# Replacements in a nanobody directed at a core-binding domain protein

The target is a core-binding (CB) domain-containing protein from Oscillospiraceae.

Target sequence: MEELFKEWLANHTTLSANSVYKYSRAIVSISNDMISEKVLSASLYTITSSGDLTPLIKEIYSNASFMQKDKRGNKMYSNALNHYYDFLKER

Starting nanobody, numbered sequentially along the chain: QVQLVESGGGLVQPGGSLRLSCAASGFTSSLSVNGWFRQDPGKEREFVAALSPLLEITAYADSVKGRFTISRDNAKNTLYLQMNNPKPEDTAVYYCARDYYAFDIRDPEEYDYWGQGTQVTVSS

The predicted pose of the binder on its target:
Amino acid sequence: MEELFKEWLANHTTLSANSVYKYSRAIVSISNDMISEKVLSASLYTITSSGDLTPLIKEIYSNASFMQKDKRGNKMYSNALNHYYDFLKER
Amino acid sequence: QVQLVESGGGLVQPGGSLRLSCAASGFTSSLSVNGWFRQDPGKEREFVAALSPLLEITAYADSVKGRFTISRDNAKNTLYLQMNNPKPEDTAVYYCARDYYAFDIRDPEEYDYWGQGTQVTVSS
Repeated sequence: MEELFKEWLANHTTLSANSVYKYSRAIVSISNDMISEKVLSASLYTITSSGDLTPLIKEIYSNASFMQKDKRGNKMYSNALNHYYDFLKER
Repeated sequence: QVQLVESGGGLVQPGGSLRLSCAASGFTSSLSVNGWFRQDPGKEREFVAALSPLLEITAYADSVKGRFTISRDNAKNTLYLQMNNPKPEDTAVYYCARDYYAFDIRDPEEYDYWGQGTQVTVSS
């Protein structure tokens, strides 16, 4: 899913190649953090439908540790999550 | 990257109507939270209306409920504020705002992306 997501970002956005890379890797970082916090059982890249992703995003945005990390990262992580949702919705 | 541009402001008579638009450019998520705020010179920014597709909620300030309607056209990436039956008290600069997520969608501090504002003047 990561390579498909990067390809989708490059083709459907005006993001730079560096931003495409950062957003695709942000999904990995979020996944690792949320698995460690037992919010997730596996990487978000195992989620292939926007309907399955929605309840997970709501849980992630309710997690205080995530929200603190996201603020420190200038909302890069919430941006990446919202892009991944759009990617799944449009496939 | 994200740029928000308001339009549709101007002079309106009490009891009339006006529709504000906020066009976004650049990539934006369908889950983004969107809001309208307003401000008089020398005063703090005041909440008017907001919607969150993720939380499936729409909120209005008590002073505008039943008169103003917020809506969004995802295909055009445009946010609207339909202002029906405006009053002189509604005179202000109106700003659209957007973010990826907001815990309190009524709080202007939750939004990082803002338009330049459009003046709405309701004649007395």

All structures and binding outcomes described here are computed predictions rather than measurements.

## p.Asp99Leu

Asp99, in the nanobody's CDR3 loop, forms a salt bridge with target Lys75. With leucine here, predicted binding is weaker than for the starting design, which remains the template (the best design so far). No reliable pose emerges, plausibly because leucine cannot pair with the lysine's charge.

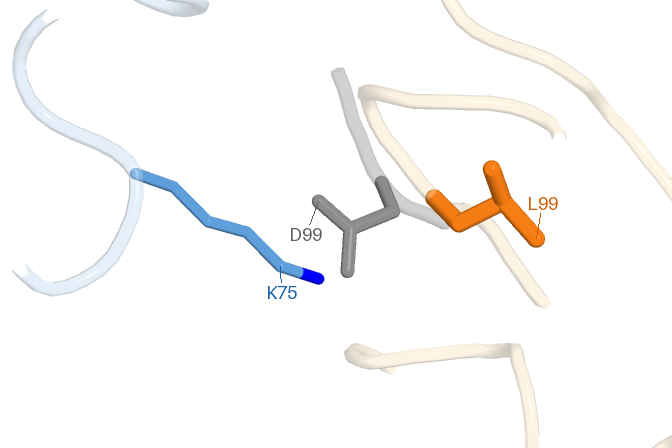
Replacement p.Asp99Leu beside target Lys75, with the old side chain gray, the new one orange and target residues blue. Each close-up shows one of several predicted models, with close polar atoms joined by dashes; the text goes by what most predictions agree on, which may be fewer bonds.

## p.Leu54Asp

Leu54 of CDR2 rests against target Ile57, Lys58 and Tyr61. Aspartate is predicted to destabilize the complex, and the nanobody's placement becomes uncertain. A carboxylate probably suits this largely nonpolar patch poorly, despite the nearby lysine.

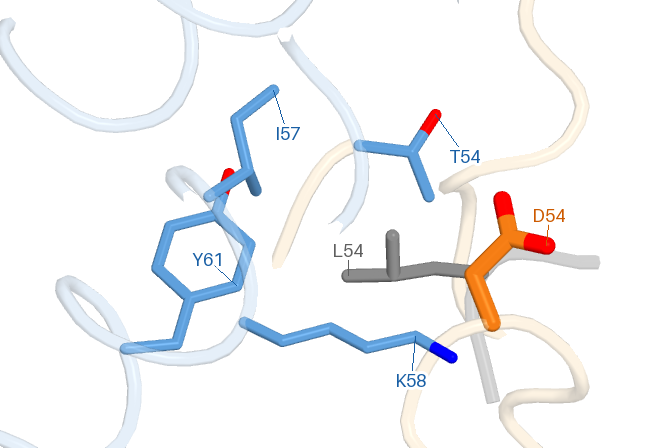
Replacement p.Leu54Asp with target Thr54, Ile57, Lys58 and Tyr61.

## p.Tyr101Trp + p.Asp112Thr

In CDR3, Tyr101 contacts target Tyr61, while Asp112 makes a second salt bridge to target Lys75. With both replaced, the modelled interface improves, and this variant becomes the template. Trp101 reaches target Met67 as well as Tyr61, whereas Thr112 has no persistent contact. The larger ring may help, but neither replacement can be credited separately.

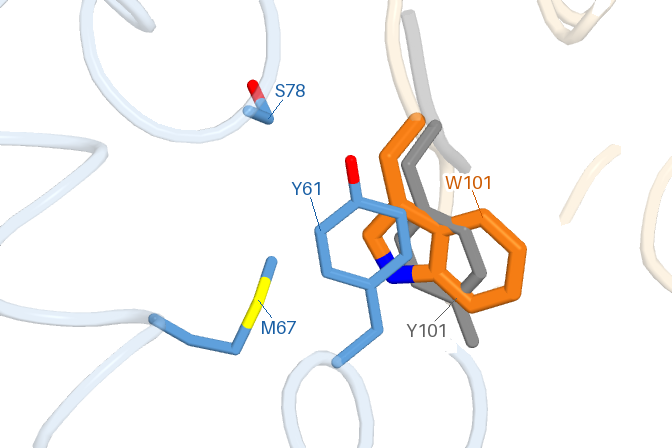
Replacement p.Tyr101Trp with target Tyr61, Met67 and Ser78.

## p.Ser30His

Ser30 of CDR1 hydrogen-bonds to target Asp86 through both backbone and side chain. The predicted effect of histidine is negative, so serine stays. The variant has no dependable pose, and the ring may be too bulky for these paired bonds.

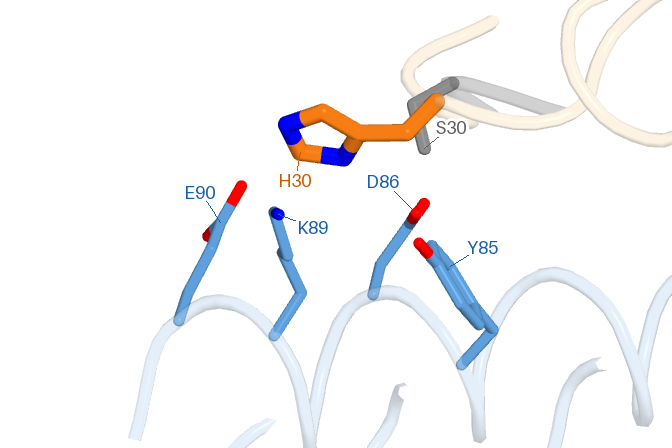
Replacement p.Ser30His with target Tyr85, Asp86, Lys89 and Glu90.

## p.Thr28Ala + p.Leu54Gln

The backbone of CDR1 Thr28 hydrogen-bonds to target His83, and Leu54 covers target Ile57, Lys58 and Tyr61. Predicted binding is far weaker for the double variant, which lacks a reliable pose and is discarded. Losing a hydrophobic residue at position 54 is a plausible cause, although the alanine may contribute.

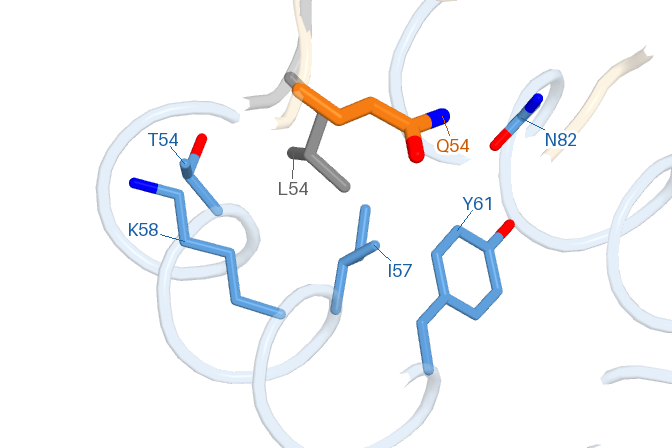
Replacement p.Leu54Gln, superimposed on the earlier design's pose, with target Ile57, Lys58 and Tyr61.

## p.Tyr100Pro

Tyr100 of CDR3 lies against target Ser78 and Asn79, hydrogen-bonding to Asn79 and, through its backbone, to Asn82. Proline is predicted to stabilize the complex and enters the template.

Pro100 keeps the packing and backbone bond, gives up the bond to Asn79 and adds contact with target Lys75. In CDR1, Ser29 switches from target Asp86 to Asn82, Phe27 leaves target Asn79, and Thr28 loses its bond to target His83. Proline's rigid ring may hold CDR3 in a shape that fits this helix.

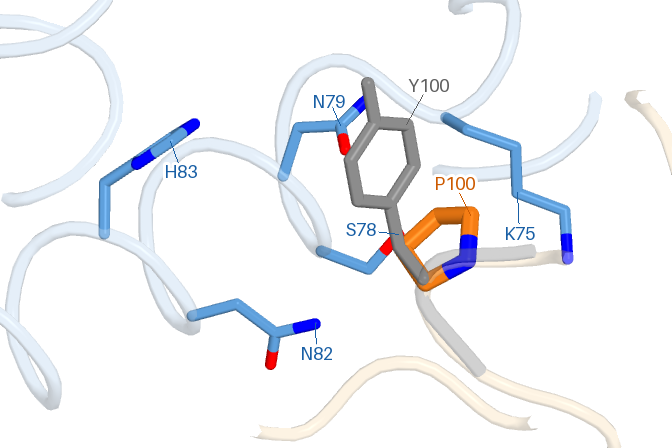
Replacement p.Tyr100Pro with target Lys75, Ser78, Asn79 and Asn82.

## p.Trp101Leu

Trp101 touches target Tyr61, and its backbone bonds to target Lys75. Leucine leaves predicted binding about the same and is not adopted. It retains Tyr61 and meets target Phe66, Asp70 and Ser78, perhaps offsetting the loss of the backbone bond.

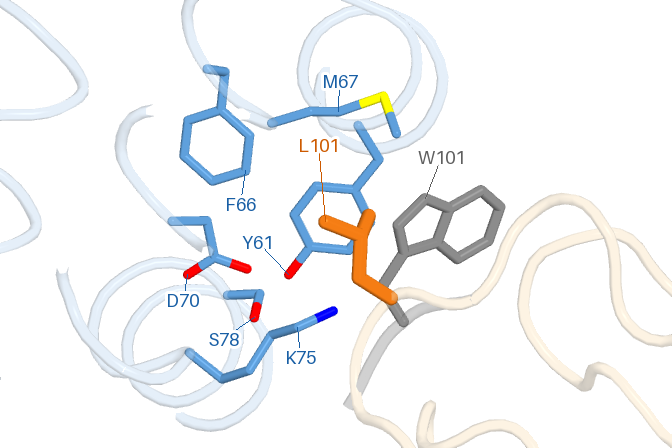
Replacement p.Trp101Leu with target Tyr61, Phe66, Asp70 and Ser78.

## p.Thr112Leu

Thr112 only grazes target Lys75. The predicted effect of leucine is neutral, and the template keeps threonine. Leu112 does pack against the lysine, but this contact appears to add little.

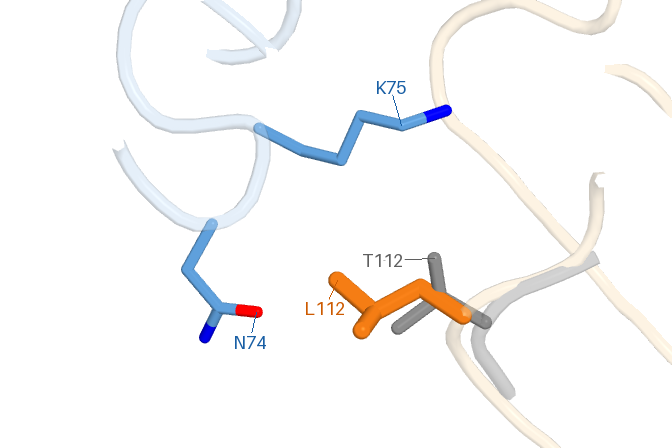
Replacement p.Thr112Leu with target Asn74 and Lys75.

## p.Pro100Leu

Pro100 fits against target Lys75, Ser78 and Asn79, with a backbone bond to Asn82. The modelled interface deteriorates sharply with leucine, leaving no trustworthy pose. Hydrophobicity alone seems unable to substitute for proline's compact, constrained shape.

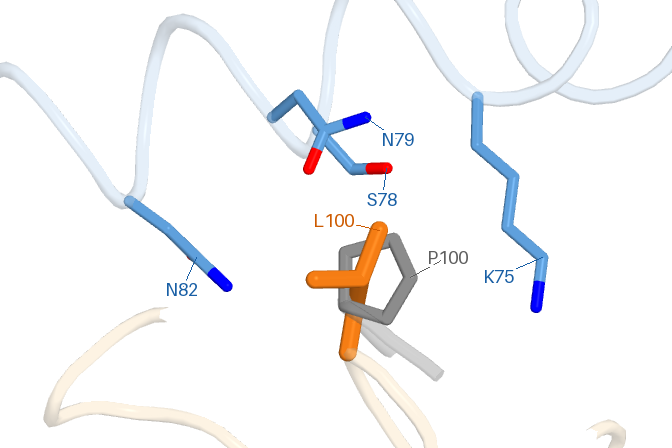
Replacement p.Pro100Leu with target Lys75, Ser78, Asn79 and Asn82.

## p.Pro100Gln

The template still has Pro100, touching the same four target residues. With glutamine, predicted binding is weaker, so proline is retained. Gln100 reproduces those contacts, while nanobody Ser29 shifts its bond from target Asn82 back to Asp86. This suggests that proline's advantage lies in loop conformation.

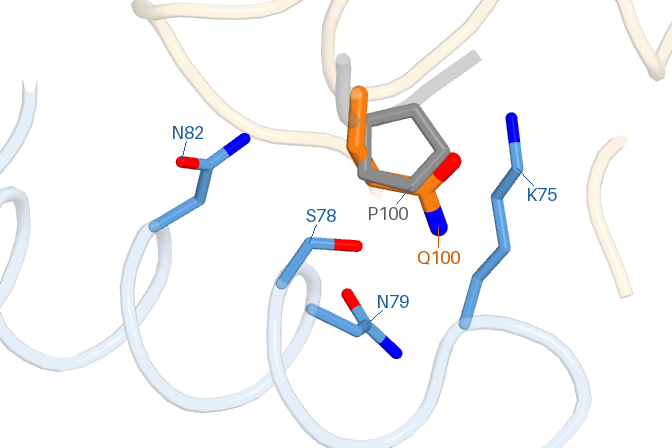
Replacement p.Pro100Gln with target Lys75, Ser78, Asn79 and Asn82.

## p.Ser52Asn

Ser52 of CDR2 makes no lasting contact with the target. With asparagine, predicted binding is far stronger, giving a new template.

Asn52 has no steady target partner either, so its own contacts do not explain the gain. In CDR1, however, Phe27 regains target Asn79, Thr28 recovers its backbone bond to target His83, and Ser29 settles against that histidine. Asparagine may act indirectly, by organizing the neighboring loops.

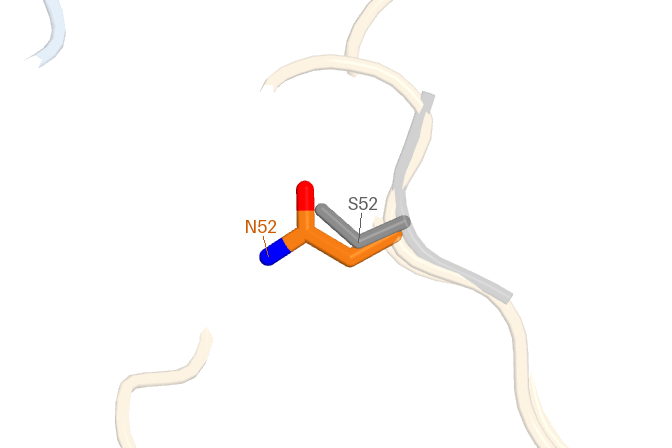
Replacement p.Ser52Asn, with no target residue near enough to draw.

## p.Ser30Asp

Ser30 holds target Asp86 by two hydrogen bonds. The predicted effect of aspartate is strongly negative, and the template stands. Asp30 keeps the backbone bond and gains a salt bridge to target Lys89, but loses the side-chain bond and sits close to Asp86. That loss and the repulsion between carboxylates probably outweigh the new bridge.

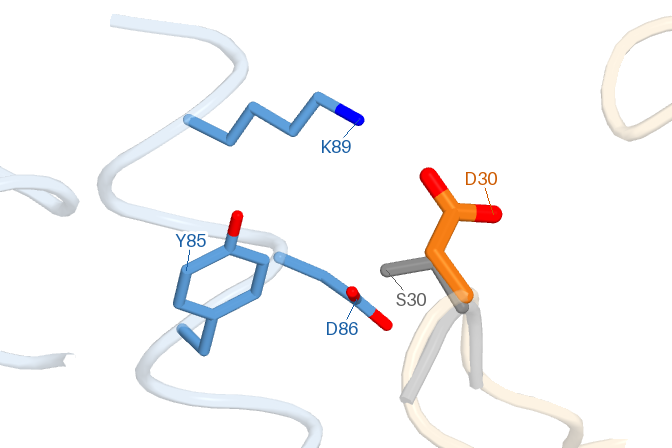
Replacement p.Ser30Asp with target Tyr85, Asp86 and Lys89.

## p.Phe27Asn

Phe27 nestles among target Leu9, Thr13, Leu15, Tyr23, Asn79 and His83. Predicted binding is essentially unchanged with asparagine, which is not carried forward. Asn27 touches Leu15 and hydrogen-bonds to Tyr23 and His83, while nanobody Thr28 and Ser29 lose their His83 contacts. The new polar bonds apparently compensate.

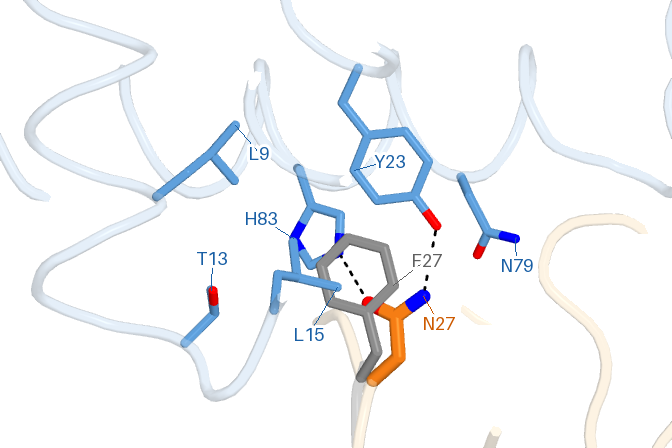
Replacement p.Phe27Asn with target Leu9, Thr13, Leu15, Tyr23, Asn79 and His83.

## p.Leu54Ile

Leu54 sits on target Ile57, Lys58 and Tyr61. Its isomer, isoleucine, is predicted to destabilize the complex greatly, so leucine stays. Ile54 touches the same three residues, leaving the result unexplained by contacts. Branching nearer the backbone may strain the loop or spoil the fit.

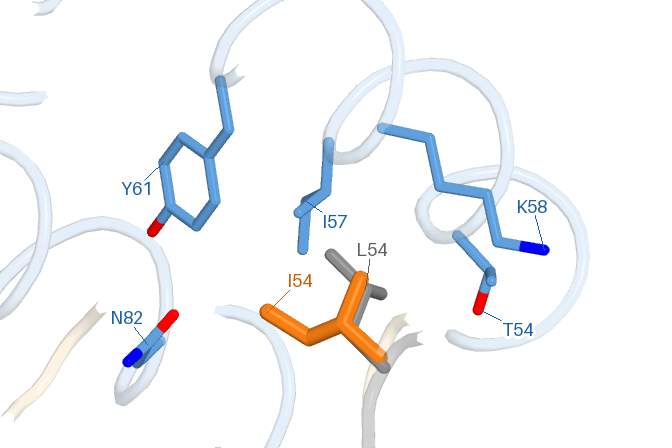
Replacement p.Leu54Ile with target Ile57, Lys58 and Tyr61.

## p.Trp101Tyr

Trp101 now contacts target Tyr61 and Met67, with its backbone bonded to Lys75. When tyrosine is restored, the modelled interface improves, and the template is updated. Tyr101 keeps all these contacts, and nanobody Asp99 gains packing against Lys75, perhaps accommodated by the smaller ring. The earlier double variant may therefore have benefited from Thr112, or the preference at position 101 may have changed with later replacements.

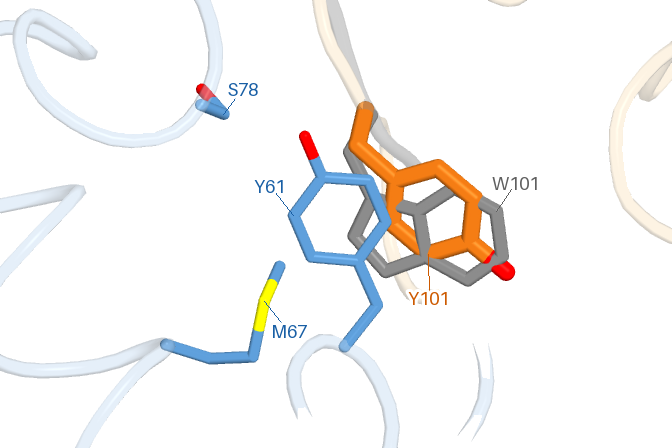
Replacement p.Trp101Tyr with target Tyr61, Met67 and Ser78.

## p.Ser30Arg

Ser30 still makes its paired bonds to target Asp86. Arginine makes predicted binding far weaker and is rejected. Arg30 forms salt bridges with target Asp86 and Glu90 and touches Lys89, but loses the backbone bond. Nanobody Phe27 also loses target Asn79, and Thr28 its bond to target His83, suggesting that the long side chain displaces CDR1.

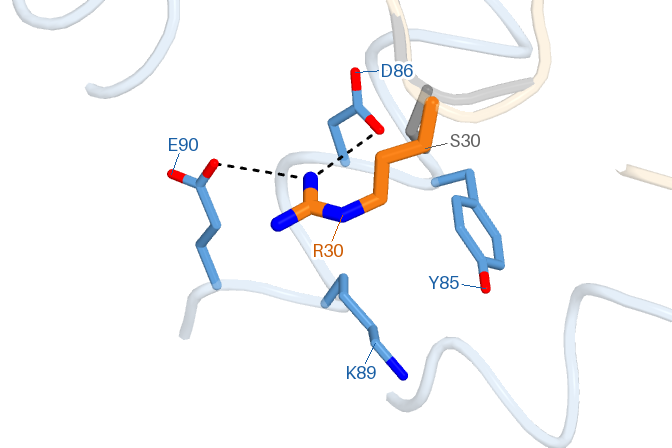
Replacement p.Ser30Arg with target Tyr85, Asp86, Lys89 and Glu90.

## p.Ser52Asn + p.Tyr100Pro + p.Asp112Thr

The best design carries these three replacements. Its interface is modelled with confidence, and its predicted binding is far stronger than that of the starting nanobody.

Final sequence: QVQLVESGGGLVQPGGSLRLSCAASGFTSSLSVNGWFRQDPGKEREFVAALNPLLEITAYADSVKGRFTISRDNAKNTLYLQMNNPKPEDTAVYYCARDPYAFDIRDPEEYTYWGQGTQVTVSS

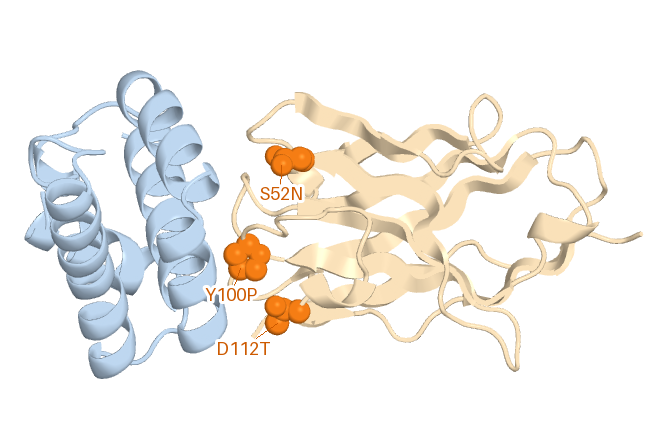
The final complex, with the target pale blue, the nanobody pale orange and side chains that differ from the start as orange spheres.

## What the target wants from a binder

The predictions favor three closely fitted nanobody residues: a small hydrogen-bond donor, Ser30, at target Asp86; a hydrophobic Leu54 on target Ile57, Lys58 and Tyr61; and an acidic Asp99 beside target Lys75. They also favor Pro100 against target Ser78 and Asn79, and Asn52 without steady target contact, possibly because both shape the loops.

Other nanobody positions are more tolerant. Position 101 accepts aromatic or aliphatic packing on target Tyr61, with tyrosine preferred to tryptophan in the final setting. Position 27 accepts phenylalanine's packing or asparagine's hydrogen bonds, and position 112 need not be charged.

The predictions disfavor bulk or charge at position 30, polar or β-branched residues at 54, loss of the acid at 99, and leucine or glutamine at 100. Added salt bridges do not ensure stronger predicted binding when existing hydrogen bonds are lost.